# Mutating a minibinder against the GspE N-terminal domain

The target is a type II secretion system protein GspE N-terminal domain-containing protein from Planctomycetota.

Target sequence: MGVRLGELMVHKGLLSEDERNAILEAQLESGRPFGLLAEQMFGVSPRDVEQIWAEQFAELAEKIDPCTSSAAPEALACIERRQAWQFRTVPMRFEGSELVIATDAASLPRAMRFVGWRIARPCRFVLADPDALSMALQTYYPMAGLDSRTLAELTRDVSR

Starting binder: MSREAEELLREVREMVREAREIARERKGEPSSDEVADKVYRAMLKAEDPEAGLEARRKLQRLASLLGMTPRELVERLDREER

This is the structural model for those sequences.
Amino acid sequence: MGVRLGELMVHKGLLSEDERNAILEAQLESGRPFGLLAEQMFGVSPRDVEQIWAEQFAELAEKIDPCTSSAAPEALACIERRQAWQFRTVPMRFEGSELVIATDAASLPRAMRFVGWRIARPCRFVLADPDALSMALQTYYPMAGLDSRTLAELTRDVSR
Amino acid sequence: MSREAEELLREVREMVREAREIARERKGEPSSDEVADKVYRAMLKAEDPEAGLEARRKLQRLASLLGMTPRELVERLDREER
């Protein structure tokens, strides 16, 4: 059982314990997600809510070293090189019909939205260290002539 | 359609309806794209991460059974209910 979103938000100082309890009571009436109510009732930023959720996921997620696990060519073909770098995702393999995709915790909210919306198949995320993920991106989706300015511009363009 | 697919469809329609209502509160009539965004953002806001993951798995399973992406599915369901 993982740490609950509200407990983490209190630990991080985004909510007080009294505010957490108020959200839980409001949930009983509305059935709305805890993080949405934190935003609406107490002004917690959406970015913070998503990042705290990603931290929870990281406690539960399968971990992978994408540099020591070979990625299957048919999995890699599911996304384009630009998308792989833009969203920091490396499709590693299929398990049955499910595509297993490596990303890192910081990238997870964007990756979930991108992959969940664009890929016509079930997907599951596994987490890698950011440095190992970067090495795997270069290995499987090499970007000849890429400089840090161009990479930063590509990653910023996705945020809108 | 199988019993599993019928149950998933009912659950995903409820997800879409709830997301549409949330999106409508911010602005008048939301586009189906805005509704779809709210579906996935709600999953990232669940207090229990396992509940968010289970909702996501249900959406993905139904989309796979119907041969479309989850986004296409949510947008289609939202348009059908307008």

Nothing here is measured: the structures and outcomes alike are computed predictions.

## Step 1

Problem: Binder Glu47 lies against target Arg4 and Phe34, and its backbone hydrogen-bonds to target Leu5 and Gln56. True or false: Glu47→Val leaves predicted binding about equal?

Solution: False; it is predicted to be far worse, and the starting design remains the incumbent. No reliable complex emerges, so the cause is unclear.

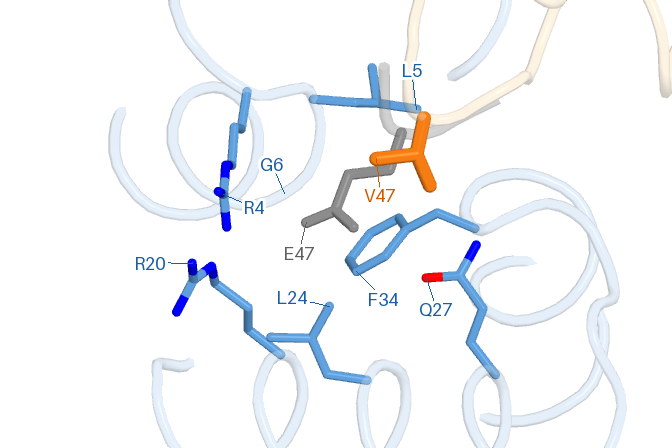
Glu47→Val, with the old side chain gray and the new orange, near target Arg4, Leu5 and Phe34 in blue. Each close-up shows one of several predicted models, with close polar atoms joined by dashes; some don't hold up in repeat predictions, and the text doesn't count them.

## Step 2

Problem: Binder Glu18 has no steady contact, while Lys45 touches target Gly35, Leu36 and Val49 and forms a salt bridge with target Glu39. Should Glu18→Tyr with Lys45→Met go forward?

Solution: No; the pair lowers predicted binding. The binder's placement is uncertain, and this step cannot apportion the blame.

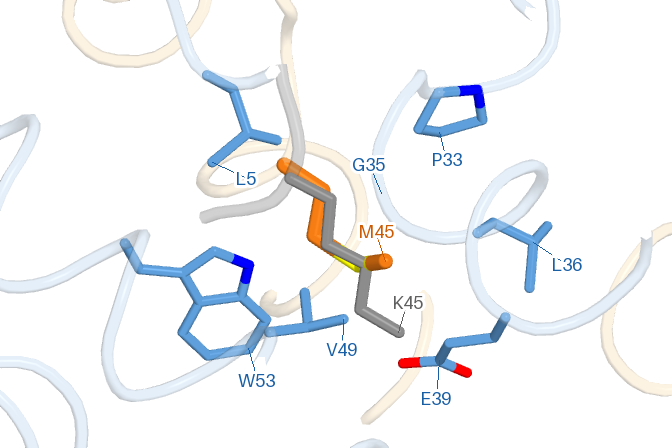
Lys45→Met beside target Gly35, Leu36, Glu39 and Val49.

## Step 3

Problem: Binder Asp37 grazes target Arg113 and Trp117, and Glu47 bonds to the backbone of target Leu5. What is your verdict on Asp37→Phe with Glu47→Pro?

Solution: Unfavourable; predicted binding falls sharply, and both are dropped. No dependable pose remains. Proline lacks a backbone amide hydrogen to donate, which may matter, but its effect is not isolated.

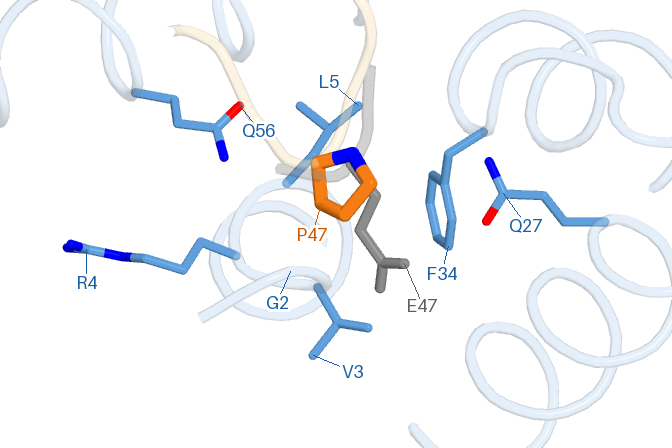
Glu47→Pro near target Arg4, Leu5, Phe34 and Gln56.

## Step 4

Problem: Binder Glu18 has no regular partner on the target. Is Glu18→Tyr alone harmful or helpful?

Solution: Harmful, by prediction, so the incumbent stays. The binder no longer docks convincingly, which the old contacts do not explain.

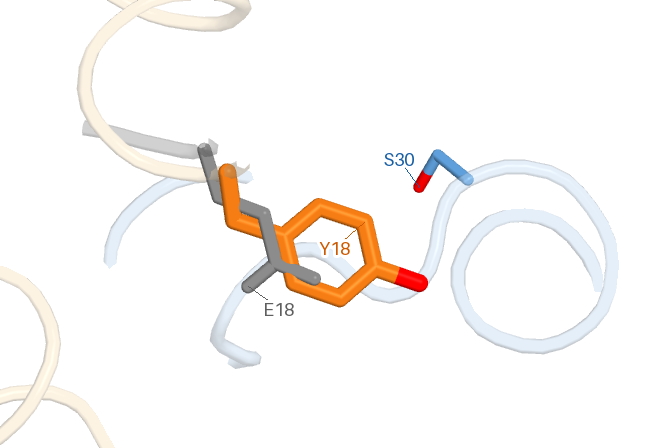
Glu18→Tyr near target Ser30.

## Step 5

Problem: Binder Gln60, in helix 3, rests on target Pro122 and hydrogen-bonds to the backbone of target Cys123. True or false: Gln60→Lys matches the incumbent in predicted binding?

Solution: False; it fares far worse and is discarded. Its pose is unresolved. Glutamine's neutral amide may suit this target strand better than a positive charge does.

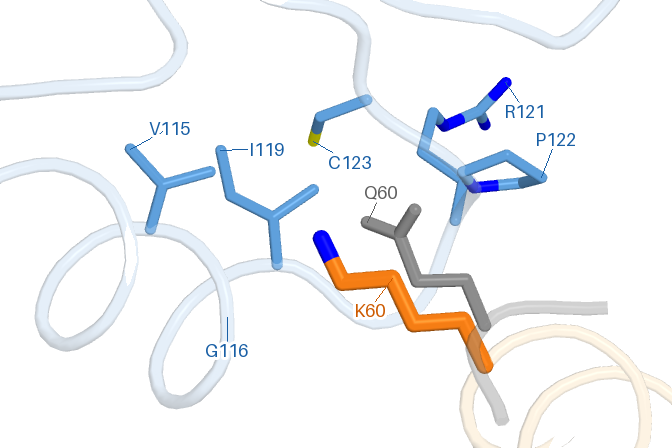
Gln60→Lys near target Arg121, Pro122 and Cys123.

## Step 6

Problem: Binder Glu47 touches target Arg4 and Phe34; binder Arg56 meets target Met112, Phe125 and the Cys123 backbone. Should Glu47→Val with Arg56→Phe enter affinity maturation?

Solution: Optional; predicted binding is about unchanged, and the incumbent stays. Val47 touches target Phe34, and Phe56 meets target Met112 and Gly116. Since Val47 alone is very costly, Phe56 appears to compensate, perhaps by suiting that nonpolar patch.

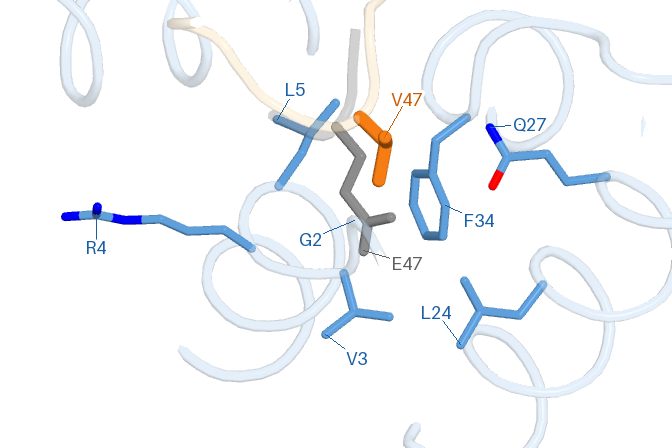
Glu47→Val near target Arg4, Leu5 and Phe34.

## Step 7

Problem: Binder Tyr40, in helix 2, sits against target Met112, Arg113 and Trp117. What verdict does Tyr40→Leu earn?

Solution: Neutral; predicted binding is flat, and Tyr40 stays. Leucine still reaches target Arg113 and Trp117, suggesting that the ring is dispensable.

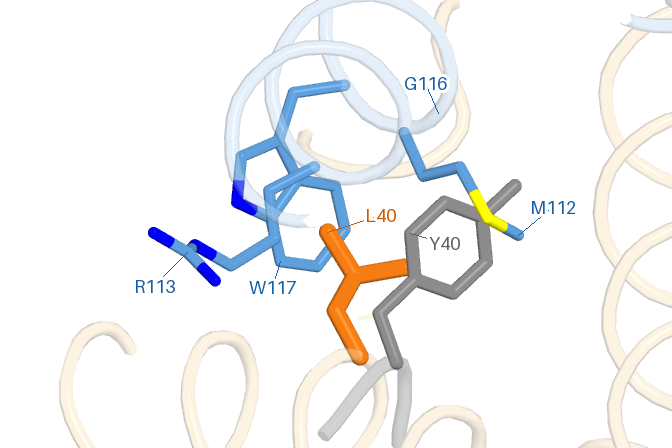
Tyr40→Leu beside target Met112, Arg113 and Trp117.

## Step 8

Problem: From its loop, binder Glu47 contacts target Arg4, Leu5, Phe34 and Gln56. Does Glu47→Ala harm or help the complex?

Solution: It greatly harms predicted binding and is rejected. No trustworthy pose results. Alanine could make the same backbone bonds, so the glutamate side chain probably helps seat the loop.

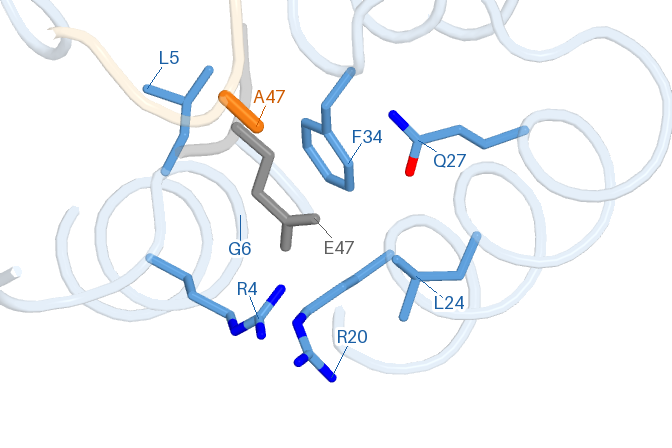
Glu47→Ala near target Arg4, Leu5 and Phe34.

## Step 9

Problem: Binder Glu18 lacks a steady partner, Leu53 touches target Trp53 and Phe57, and Arg56 touches target Met112 and Phe125. True or false: Glu18→Tyr, Leu53→Ile and Arg56→Phe together leave predicted binding about equal?

Solution: False; it improves, giving a new incumbent. Tyr18 reaches target Arg32 and Pro33, while Ile53 and Phe56 keep those earlier partners. Nonpolar packing by Phe56 would fit step 6, but no mutation is isolated here. Tyr18, harmful alone, is accommodated in this company.

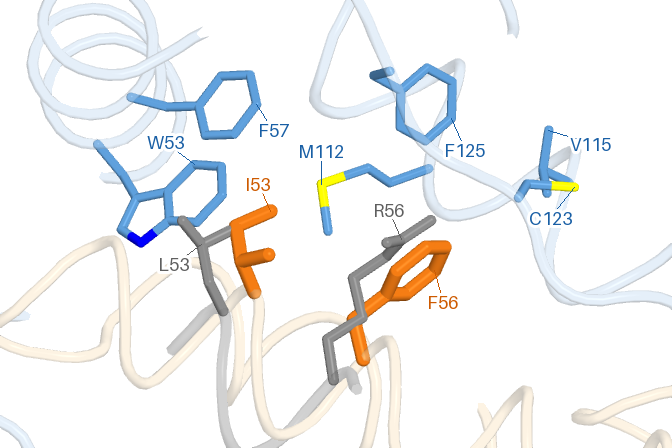
Arg56→Phe and Leu53→Ile near target Trp53, Phe57, Met112 and Phe125.

## Step 10

Problem: Binder Glu47 contacts target Phe34 and Gln56, Gln60 meets target Pro122 and Cys123, and Arg71 meets target Gly116 and Trp117. Should Glu47→Asp, Gln60→Arg and Arg71→Leu advance together?

Solution: No; predicted binding drops steeply, with no settled pose. Positions 47 and 60 are already known to be sensitive, but any of the three could be responsible.

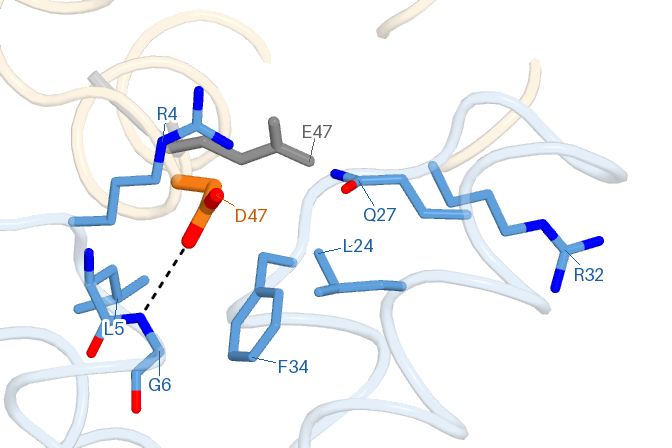
Glu47→Asp near target Arg4, Gln27 and Phe34.

## Step 11

Problem: Binder Lys45 pairs with target Glu39 and lies along target Gly35, Leu36 and Val49; binder Glu50 touches target Leu60. How would you judge Lys45→Met with Glu50→Arg?

Solution: Favourable; predicted binding rises, and both are kept. Met45 covers target Pro33, Gly35 and Leu36, and Arg50 stays on target Leu60. Binder Arg41 now pairs with target Glu39, and Tyr18 bonds to the backbone of target Gly31. Methionine may suit this nonpolar surface while Arg41 takes over the salt bridge, though Arg50 could also contribute.

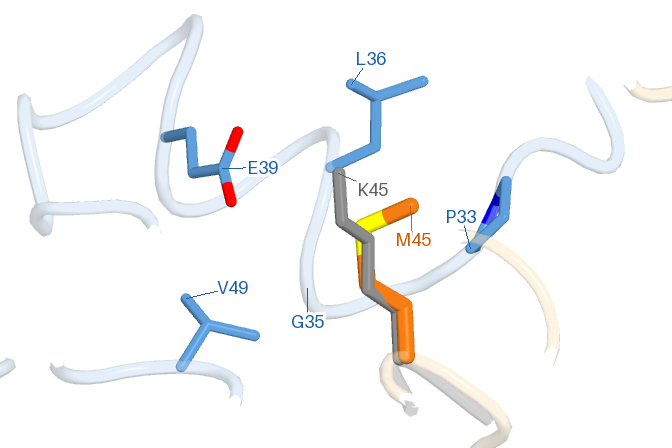
Lys45→Met beside target Pro33, Gly35, Leu36 and Glu39.

## Step 12

Problem: Binder Arg57 forms a salt bridge with target Glu98, and Ser64 hydrogen-bonds to the backbone of target Ala120. Is Arg57→Trp with Ser64→Lys harmful or helpful?

Solution: Helpful in the prediction; this becomes the incumbent. Trp57 only brushes target Glu98 and Pro122, while Lys64 lies against target Arg121 and Pro122. These contacts offer no clear explanation.

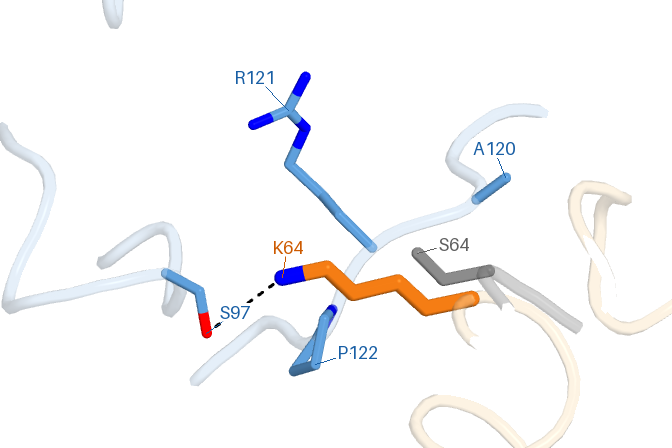
Ser64→Lys near target Ala120, Arg121 and Pro122.

## Step 13

Problem: Binder Lys64 rests on target Arg121 and Pro122. True or false: the reversion Lys64→Ser is predicted to bind about as well as the incumbent?

Solution: False; it is predicted to bind better and is kept. Ser64 touches target Pro122, and Met45 gains target Val49. Removing a positive charge beside target Arg121 may help. Only Trp57 now differs from the step 11 design, so it earns the net gain.

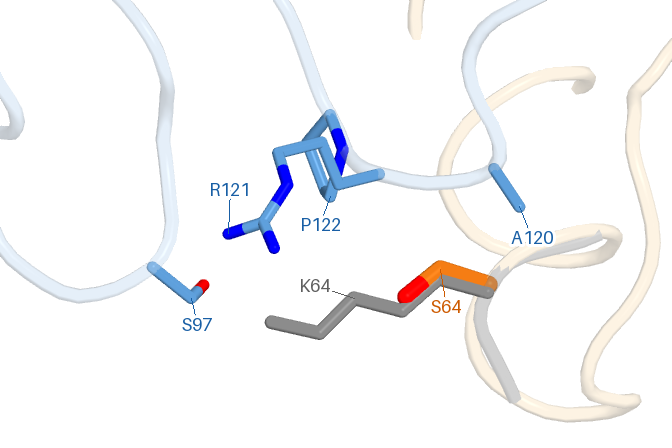
Lys64→Ser near target Ala120, Arg121 and Pro122.

## Step 14

Problem: Binder Met45 covers target Pro33, Gly35, Leu36 and Val49, and Gln60 bonds to the backbone of target Cys123. Should Met45→Trp with Gln60→Ile be carried forward?

Solution: No; predicted binding is far weaker. Trp45 hydrogen-bonds to target Glu39, but binder Arg41 loses its salt bridge there. Ile60 touches target Arg121 and Pro122 without the backbone bond. Either bulk at 45 or the missing amide at 60 could explain the decline.

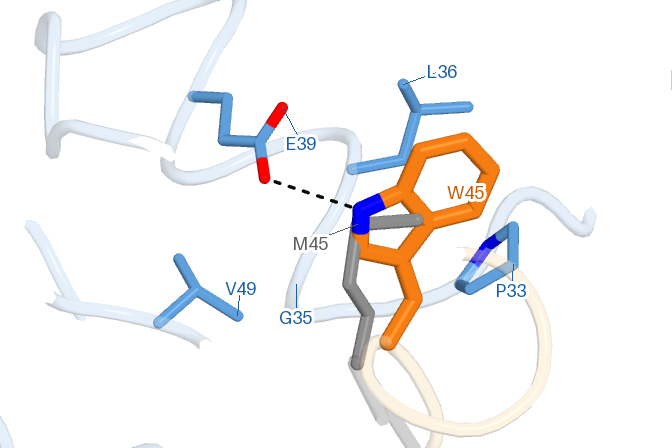
Met45→Trp beside target Pro33, Leu36 and Glu39.

## Step 15

Problem: Binder Lys38, in helix 2, makes no lasting target contact. What is your verdict on Lys38→Gly?

Solution: Favourable; predicted binding rises, and Gly38 joins the incumbent. It has no steady contact either, so the effect is presumably indirect. Binder Glu47 gains a hydrogen bond to target Gln27. Binder Arg41 loses a salt bridge with target Glu50 but escapes the like charge of target Arg113.

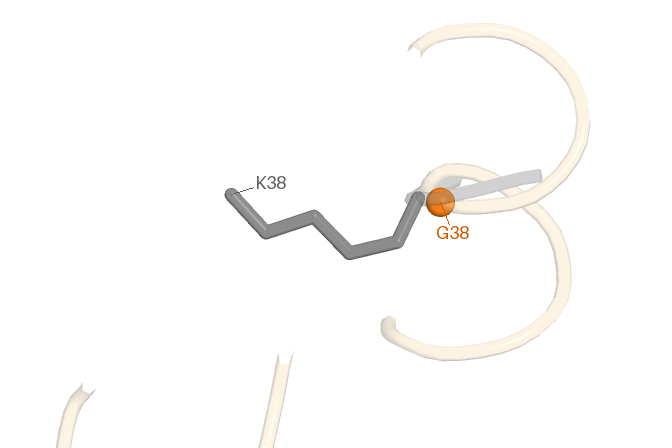
Lys38→Gly, with no target residue close enough to draw.

## Step 16

Problem: Binder Asp37 forms a salt bridge with target Arg113, Arg50 touches target Leu60, and Phe56 meets target Met112, Val115 and Phe125. Do Asp37→Asn, Arg50→Ser and Phe56→Tyr together harm or help?

Solution: They harm predicted binding and are dropped. Asn37 keeps only a hydrogen bond to target Arg113, and Ser50 scarcely reaches target Leu60. Tyr56 bonds to the backbone of target Met112 but loses target Val115. The lost charge pairing and thinner packing may both matter.

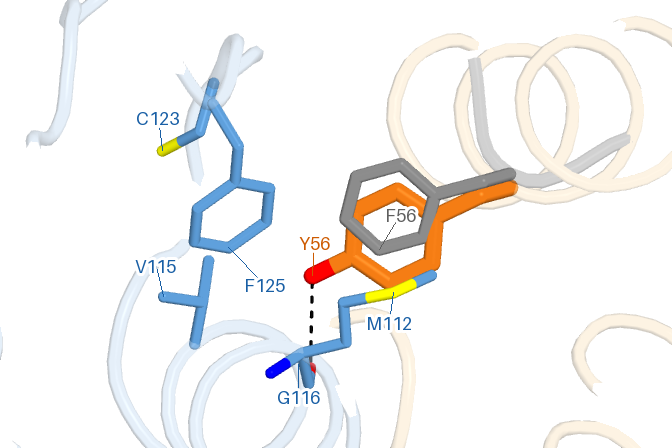
Phe56→Tyr near target Met112, Val115 and Phe125.

## Step 17

Problem: Binder Phe56 nestles against target Met112, Val115 and Phe125. True or false: Phe56→Leu leaves predicted binding about equal?

Solution: False; it is far worse, and Phe56 stays. Of those partners, leucine keeps only target Met112, suggesting that it is too small to span the patch.

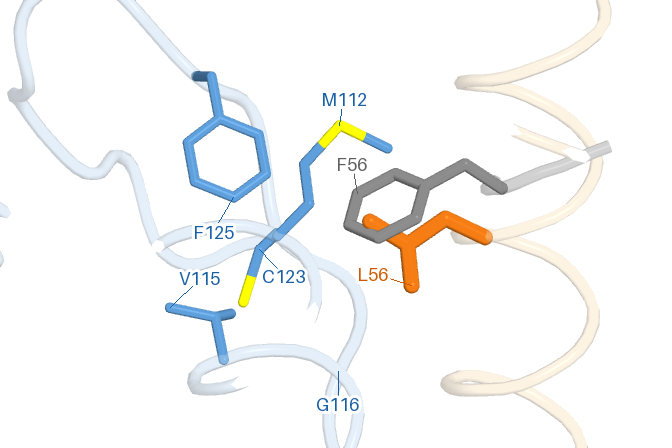
Phe56→Leu near target Met112, Val115 and Phe125.

## What the predictions favour

The best design comes from step 15 and is predicted to bind far better than the start. It carries Glu18→Tyr, Lys38→Gly, Lys45→Met, Glu50→Arg, Leu53→Ile, Arg56→Phe and Arg57→Trp.

Final binder: MSREAEELLREVREMVRYAREIARERKGEPSSDEVADGVYRAMLMAEDPRAGIEAFWKLQRLASLLGMTPRELVERLDREER

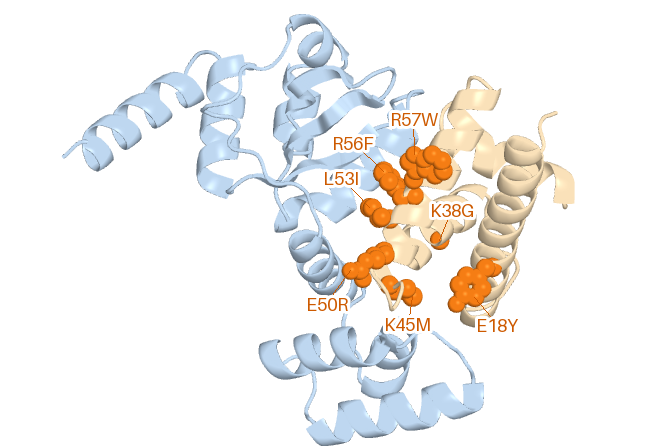
The final complex, with the target pale blue, the binder pale orange and the mutated side chains as orange spheres.

The predictions favour a nonpolar centre on the binder: phenylalanine at 56 against target Met112, Val115 and Phe125, Leu44 on target Trp53, Ile53 on target Phe57, and Met45 on target Pro33 and Leu36. Tyrosine or leucine serves at 40, against target Trp117.

Around it, they favour specific polar groups: Glu47 in the loop near target Gln27 and Phe34, Gln60 on the backbone of target Cys123, and salt bridges from binder Asp37 and Arg41 to target Arg113 and Glu39, respectively. Trp57 and Gly38 help despite little or no direct contact.

They argue against replacing Glu47 or Gln60, shrinking Phe56 to leucine, or placing lysine at 64. Context also counts: Tyr18 is unfavourable alone, and the predictions support it only in combination.